The starting design was a nanobody (VHH) of 113 residues, modelled against a PemK-like protein from Eubacteriales. All structures and binding changes described here were predicted by computation rather than observed.

Target sequence: MITEGEIWLVNFPFEENPNQFLPRPVIVLNVDLPQILSTKVTKHDPRATDRYDTPIQYWKEANLKYPSTARVSKTVPLKLSNFIHFIGRANFNDLLKIQEMYTEFFFKHM

Starting design: DVQLVESGGGLVQPGGSLRLSCAASESISPGSIMAWYRQGPGEQRELVAVILALDVTLYADSVKGRFTISRDNAKNMVYLLMSNLRPEDTAVYYCNRFEFEPWGQGTQVTVSS

This is the structural model for those sequences.
Amino acid sequence: MITEGEIWLVNFPFEENPNQFLPRPVIVLNVDLPQILSTKVTKHDPRATDRYDTPIQYWKEANLKYPSTARVSKTVPLKLSNFIHFIGRANFNDLLKIQEMYTEFFFKHM
Amino acid sequence: DVQLVESGGGLVQPGGSLRLSCAASESISPGSIMAWYRQGPGEQRELVAVILALDVTLYADSVKGRFTISRDNAKNMVYLLMSNLRPEDTAVYYCNRFEFEPWGQGTQVTVSS
């Protein structure tokens, strides 16, 4: 069962070409089946051009190999069929920060 | 699929209090985002309160300081405690997960002098 705070490798469908996929790590923000709201995770530092990029403070605990960033502006609904394999579980303080940032992002871009 | 049923609404005088309840048909993850929305007469549905991981809460400015969202995961319940109610709080109140999903019937709150 996929739950909030889990980090997974997923097949990410392109909006322009939905039959094309790019494997990406994500953090699960909210589960409302059949949709699983998920945020892209990257090993790159937060970008100066996107204030919603959120560092993952407890990345080792989450089984990530490098300091990582949640790219909140890259949050999409996924289906269970997109999920490839489990990576780890984020510390709840990191999950909270990402959810707070996503709530702000969602409200401003509605 | 988790079903959510709202209750606890009613008629109340300005300055009064009500506690709304939201019963979930199955366990709610402690990391889940849960929310209360409301829709007044002739208005669009608006977000009122959100509860996040670690029970951190966020509120619309119009209710900040007067409303409190909370949850009891052991009972599969989410609550909205409303204090110092005003006529403009009159609305149908809906409990929902943060994402758009089918809305329940809601619970009517009427604040009338």

Residues are numbered sequentially along each chain, not by an antibody scheme. The binder's CDR1 hydrogen-bonded to target Glu4, Asn30 and Gln99. CDR2 lay along a helical face running from target Phe92 to Thr103. CDR3 covered target Tyr102, Thr103 and Phe106 and reached the strand carrying target Val31 and Asp32.

## Mutant 1: position 32

Lysine was put in place of Ser32, a CDR1 residue that grazed target Glu4 and Asn30. Predicted binding moved downward, and the starting design was kept. No reliable pose emerged, so the long side chain may have lacked room, despite the nearby acid.

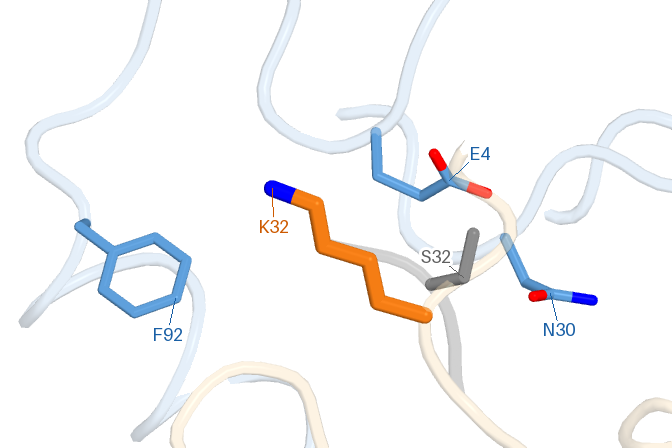
Lysine in place of Ser32 near target Glu4, Asn30 and Phe92, with the old side chain gray, the new one orange and target residues blue. Here and below, any dashes link polar atoms that lie close in one sampled model; only those that persist from model to model count as bonds in the text.

## Mutant 2: position 53

Valine was put in place of Ala53 in CDR2, which packed against target Leu95 and Leu96 and made a backbone hydrogen bond to Gln99. The modelled hold was tighter, and this became the best design so far. Valine kept those contacts and added packing on target Phe92 and Gln99, probably filling the hydrophobic patch better. Elsewhere, binder Glu99 gained a hydrogen bond to target Tyr102, and binder Glu101 was no longer close to the like charge of target Asp32.

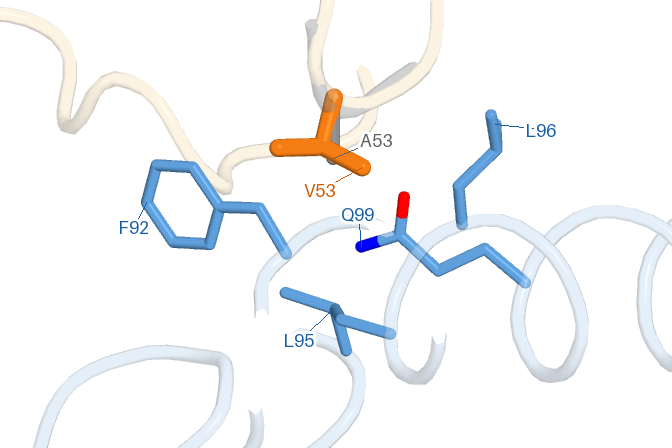
Valine in place of Ala53, with target Phe92, Leu95, Leu96 and Gln99.

## Mutant 3: positions 32 and 33

Alanine was put in place of Ser32, at the edge of target Glu4 and Asn30, and proline in place of Ile33, which packed on target Asn30 and Gln99 and hydrogen-bonded to Asn30 through the backbone. Predicted affinity was severely compromised, and the pair was dropped. The complex could not be modelled with confidence. Proline lacks a backbone NH and may have distorted CDR1, although its effect was not isolated.

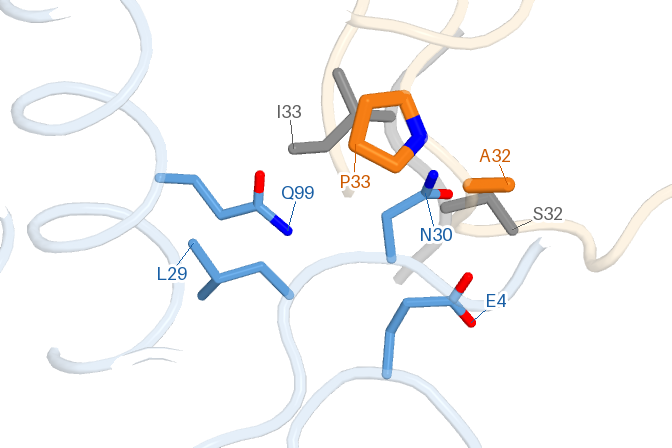
Alanine and proline in place of Ser32 and Ile33, with target Glu4, Leu29, Asn30 and Gln99.

## Mutant 4: position 31

Arginine was put in place of Gly31 in CDR1, whose backbone hydrogen-bonded to target Gln99. In the model, the mutant was about equivalent to the best design so far and was not kept. Arginine retained the bond and reached target Glu4, Phe92 and Leu95, while binder Val50 left target Phe107, possibly offsetting any gain.

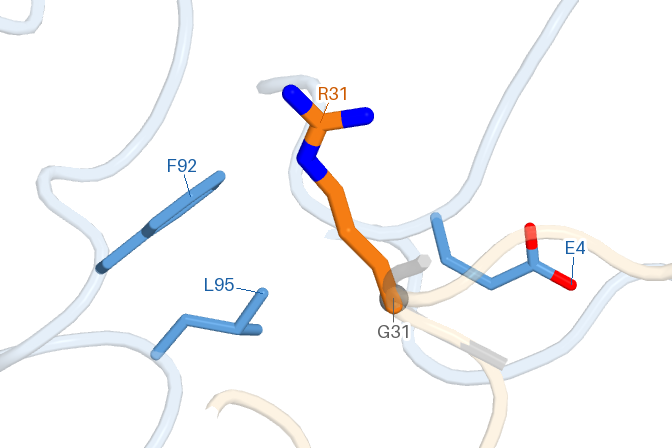
Arginine in place of Gly31, with target Glu4, Phe92 and Leu95.

## Mutant 5: position 52

Threonine was put in place of Leu52 in CDR2, which rested on target Leu96, Gln99 and Glu100. The substitution sharply decreased predicted affinity and was discarded. No dependable pose was found; the shorter, more polar side chain presumably could not cover this stretch of helix.

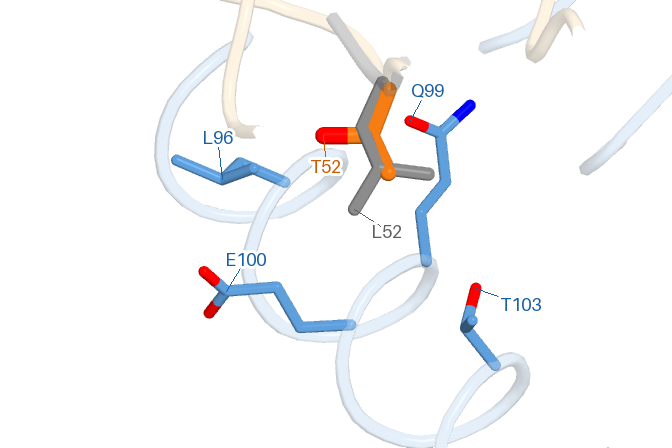
Threonine in place of Leu52, laid onto the earlier pose, with target Leu96, Gln99, Glu100 and Thr103.

## Mutant 6: position 98

Leucine was put in place of Phe98 in CDR3, which packed on target Tyr102, Thr103 and Phe106 and made a backbone hydrogen bond to Asn30. Computed affinity hardly moved, and phenylalanine stayed. Leucine kept only the contact with target Tyr102, and some packing was lost elsewhere. The contacts did not explain why this cost so little.

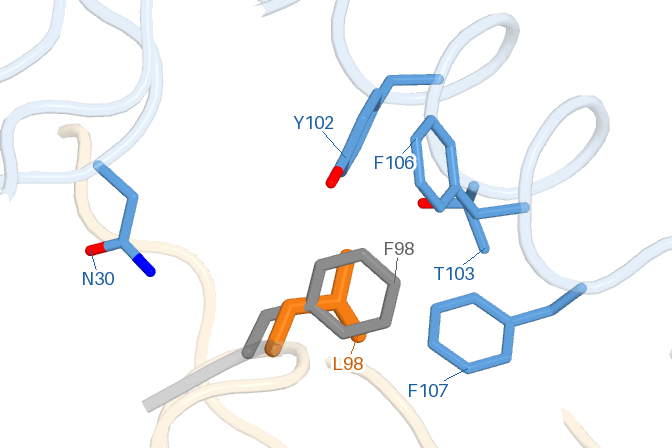
Leucine in place of Phe98, with target Asn30, Tyr102, Thr103, Phe106 and Phe107.

## Mutant 7: position 31

Alanine was put in place of Gly31, the backbone partner of target Gln99. Predicted binding moved upward, giving a new best design so far. The bond persisted, the methyl group met target Glu4 and Phe92, and binder Leu58 and Ala60 reached target Phe107. Alanine may have steadied the loop and added packing without arginine's bulk.

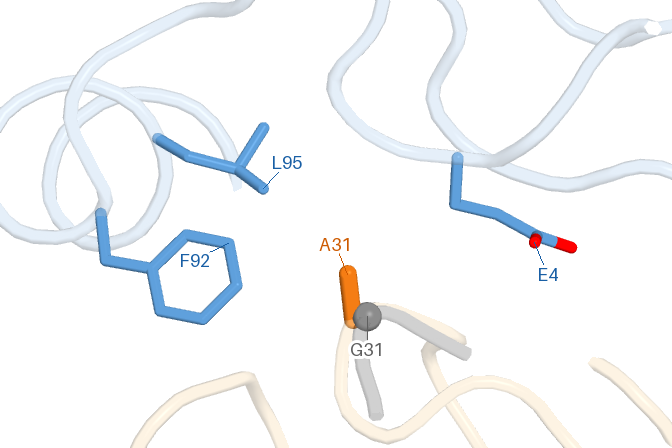
Alanine in place of Gly31, with target Glu4, Phe92 and Leu95.

## Mutant 8: positions 52 and 98

Phenylalanine was put in place of Leu52, which lay on target Leu96, Gln99 and Glu100, and lysine in place of Phe98, which lay on target Tyr102, Thr103 and Phe106. The modelled hold was far looser, and neither was kept. The binder could not be placed reliably. Crowding at 52 or a charge among aromatic rings at 98 could have been responsible.

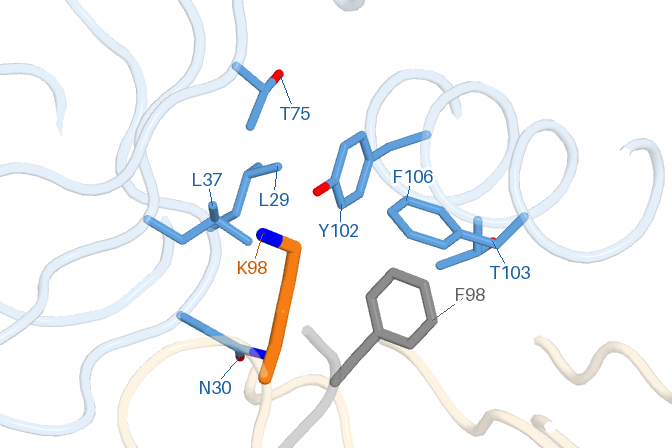
Lysine in place of Phe98, laid onto the earlier pose, with target residues including Tyr102, Thr103 and Phe106.

## Mutant 9: positions 32 and 98

Alanine was put in place of Ser32, which now hydrogen-bonded to target Glu4, and leucine in place of Phe98, which covered target Tyr102, Thr103 and Phe106. Predicted affinity was improved, and both were carried forward. Alanine packed on target Glu4 without the bond, leucine this time kept phenylalanine's packing partners, and binder Tyr37 reached target Met110. The smaller side chains may have eased the fit. Leucine alone had been neutral in an earlier background, so neither could be credited separately.

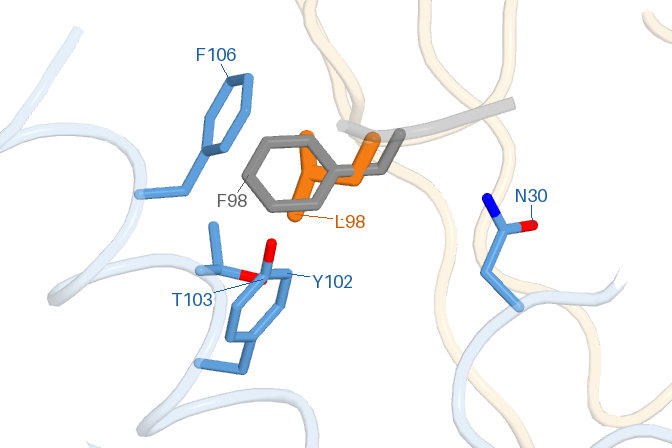
Leucine in place of Phe98, with target Asn30, Tyr102, Thr103 and Phe106.

## Mutant 10: positions 53 and 101

Tryptophan was put in place of Val53, seated against target Phe92, Leu95, Leu96 and Gln99, and asparagine in place of Glu101 in CDR3, which brushed target Asp32. The mutant was predicted to be a much poorer binder and was set aside. Its pose was uncertain. Tryptophan plausibly overfilled the patch, but it was not tested alone.

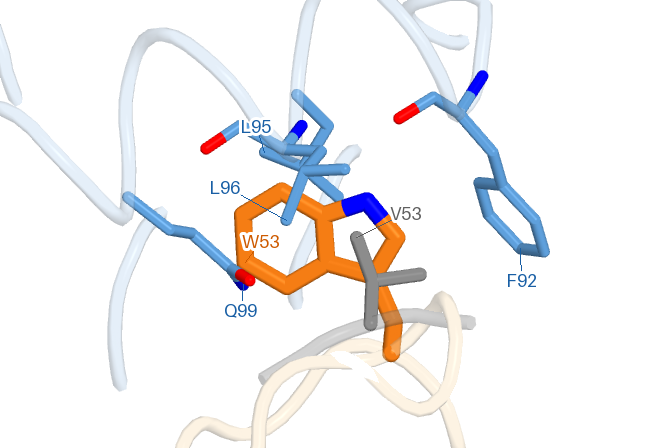
Tryptophan in place of Val53, laid onto the earlier pose, with target Phe92, Leu95, Leu96 and Gln99.

## Mutant 11: position 98

Tyrosine was put in place of Leu98, which contacted target Tyr102, Thr103 and Phe106. The substitution greatly decreased computed affinity, and leucine stayed. No credible pose was obtained. Since phenylalanine had been accommodated, the likely problem was the added hydroxyl in a snug, largely nonpolar site.

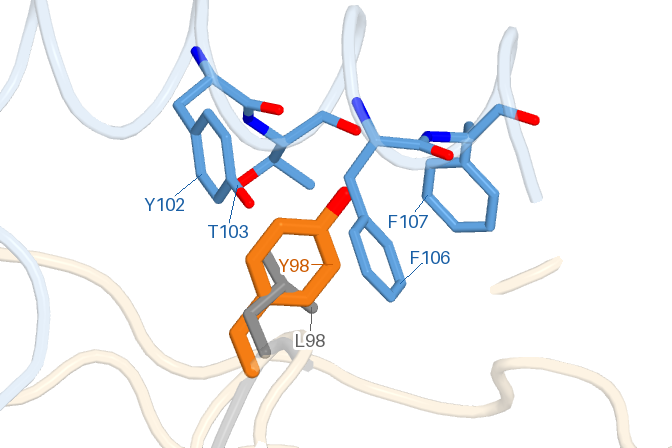
Tyrosine in place of Leu98, laid onto the earlier pose, with target Tyr102, Thr103, Phe106 and Phe107.

## Mutant 12: position 54

Glycine was put in place of Leu54 in CDR2, which leaned on target Phe92. Predicted affinity scarcely moved, and leucine was retained. Glycine only skimmed that ring, suggesting that the leucine contact contributed little.

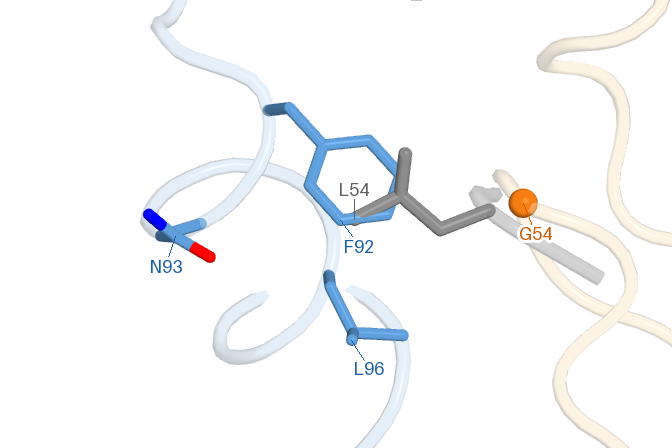
Glycine in place of Leu54, with target Phe92, Asn93 and Leu96.

## Mutant 13: position 33

Valine was put in place of Ile33, which packed on target Gln99. Predicted binding moved steeply downward, and isoleucine stayed. Valine hardly reached target Asn30 or Gln99, the pose shifted, and binder Tyr37 lost target Met110. Isoleucine's extra carbon apparently helped seat the binder.

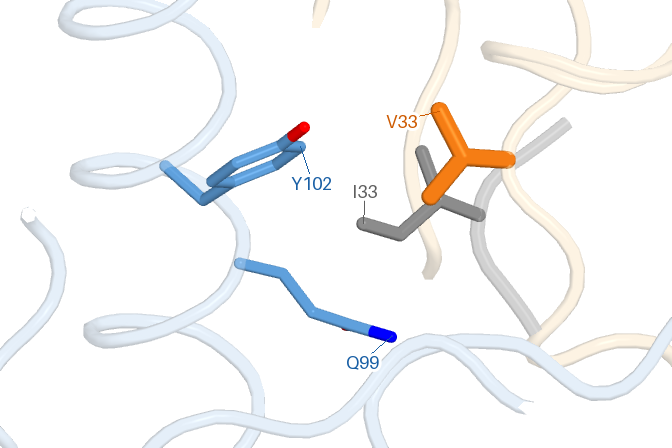
Valine in place of Ile33, with target Gln99 and Tyr102.

## Mutant 14: positions 31 and 98

Glycine was put in place of Ala31, which touched target Glu4 and Phe92, and phenylalanine in place of Leu98, which touched target Tyr102, Thr103 and Phe106. The modelled hold was looser, and both reversions were dropped. Phenylalanine kept that packing and regained the backbone bond to target Asn30, whereas glycine kept only its bond to target Gln99. Mutant 7 suggested that losing the methyl group contributed.

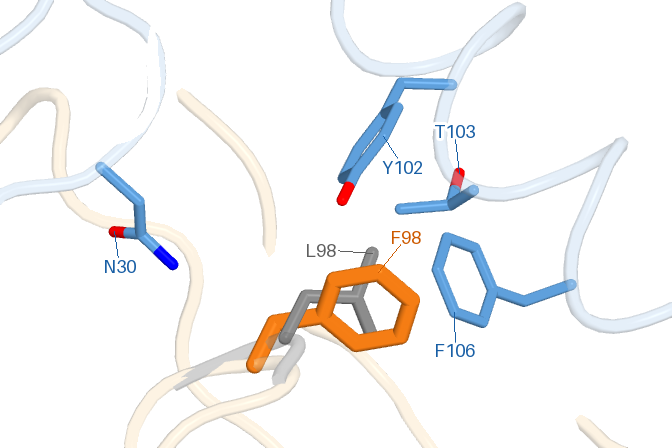
Phenylalanine in place of Leu98, with target Asn30, Tyr102, Thr103 and Phe106.

## Mutant 15: positions 31 and 53

Histidine was put in place of Ala31, beside target Glu4 and Phe92, and methionine in place of Val53, against target Phe92, Leu95, Leu96 and Gln99. Predicted affinity was compromised, and neither was adopted. Histidine lost target Glu4, methionine kept valine's partners, and binder Phe100 left target Met110. Extra bulk around target Phe92 may have been unfavorable, but the contacts did not settle the cause.

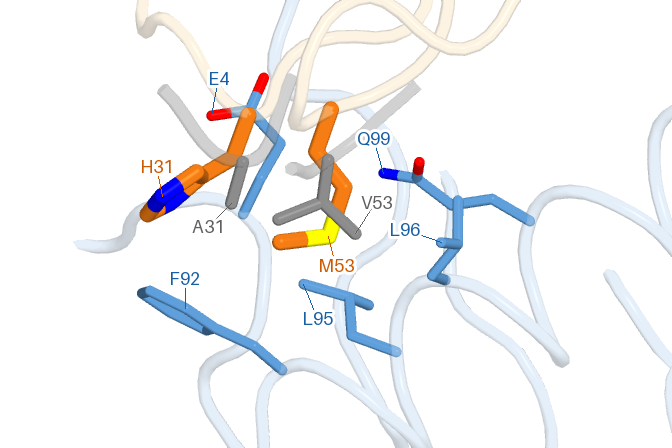
Histidine and methionine in place of Ala31 and Val53, with target Glu4, Phe92, Leu95, Leu96 and Gln99.

## Mutant 16: positions 58 and 99

Methionine was put in place of Leu58 in CDR2, which packed on target Thr103, and glycine in place of Glu99 in CDR3, which pressed against the similarly charged target Asp32. The mutant was modelled as an improved binder and became the best design so far. Methionine spanned target Glu100 and Thr103, while glycine lightly touched target Leu37, Tyr102 and Phe106. Binder Leu47 and Ala60 gained packing on target Phe106 and Phe107, respectively, as contacts with Met110 were lost. Relief of charge repulsion, wider packing or both could explain the gain.

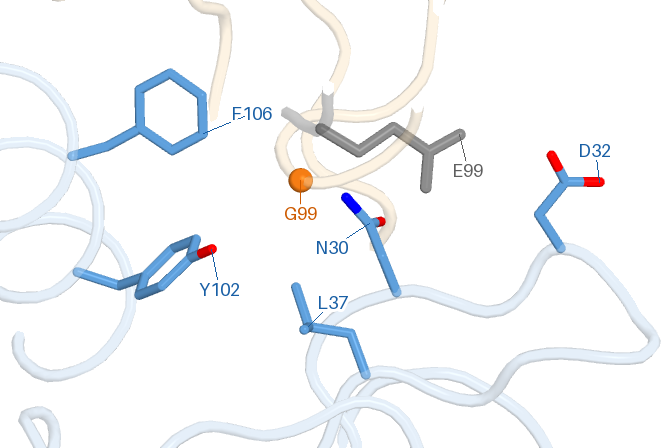
Glycine in place of Glu99, with target Asn30, Asp32, Leu37, Tyr102 and Phe106.

## Mutant 17: positions 31 and 54

Serine was put in place of Ala31, which packed on target Glu4, and glutamine in place of Leu54, which packed on target Phe92. The pair did not appreciably alter predicted affinity and was not kept. Serine retained only the backbone bond to target Gln99, and glutamine grazed target Phe92 and Leu96. A regained hydrogen bond from binder Ser29 to target Glu4 may have offset the lost packing.

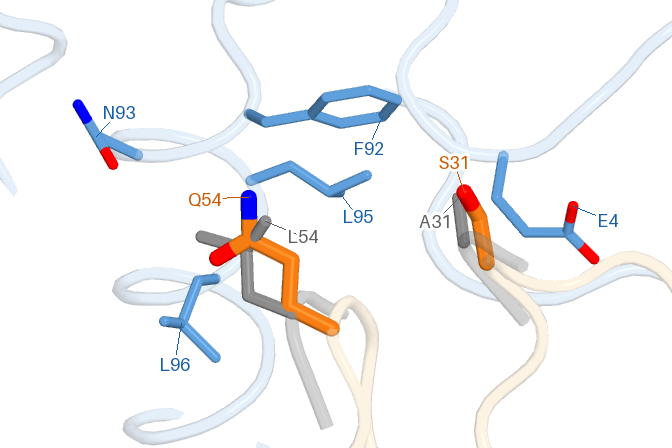
Serine and glutamine in place of Ala31 and Leu54, with target Glu4, Phe92, Asn93, Leu95 and Leu96.

## The final design

Mutant 16 was the best overall, with a confidently modelled interface and far better predicted binding than the starting design. It carried the substituted residues Ala31, Ala32, Val53, Met58, Leu98 and Gly99.

Final design: DVQLVESGGGLVQPGGSLRLSCAASESISPAAIMAWYRQGPGEQRELVAVILVLDVTMYADSVKGRFTISRDNAKNMVYLLMSNLRPEDTAVYYCNRLGFEPWGQGTQVTVSS

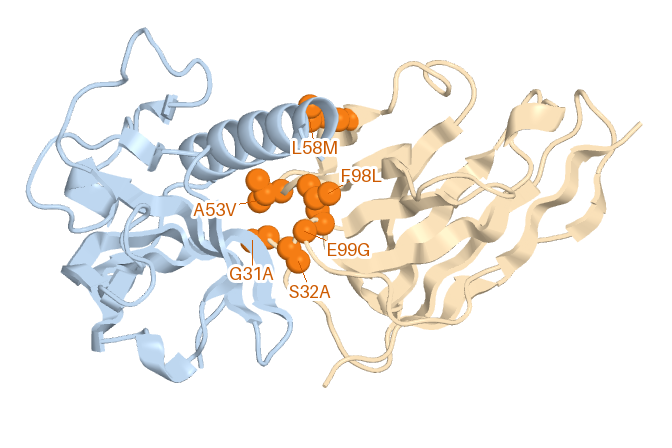
The final complex, with the target pale blue, the binder pale orange and side chains that differ from the start as orange spheres.

## What the predictions favored

The predictions favored closely fitted, nonpolar side chains along the target's helical face. Binder Ile33 against target Asn30 and Gln99, and Leu52 against target Leu96, Gln99 and Glu100, appeared to anchor the interface. Valine suited position 53, over target Phe92 and Leu95, and leucine or phenylalanine suited position 98, over target Tyr102 and Phe106. Alanine was preferred at binder position 31 and, alongside Leu98, at 32, while backbone hydrogen bonds to target Gln99 persisted from positions 31 and 53. Met58 and Gly99 were favored as a pair, consistent with keeping an acidic side chain away from target Asp32. Binder position 54 was permissive.

The predictions argued against valine at binder position 33, threonine at 52, lysine at 32 and tyrosine at 98. Proline at 33, phenylalanine at 52, lysine at 98, histidine at 31, and tryptophan or methionine at 53 were also suspect, although each was tested only alongside another substitution.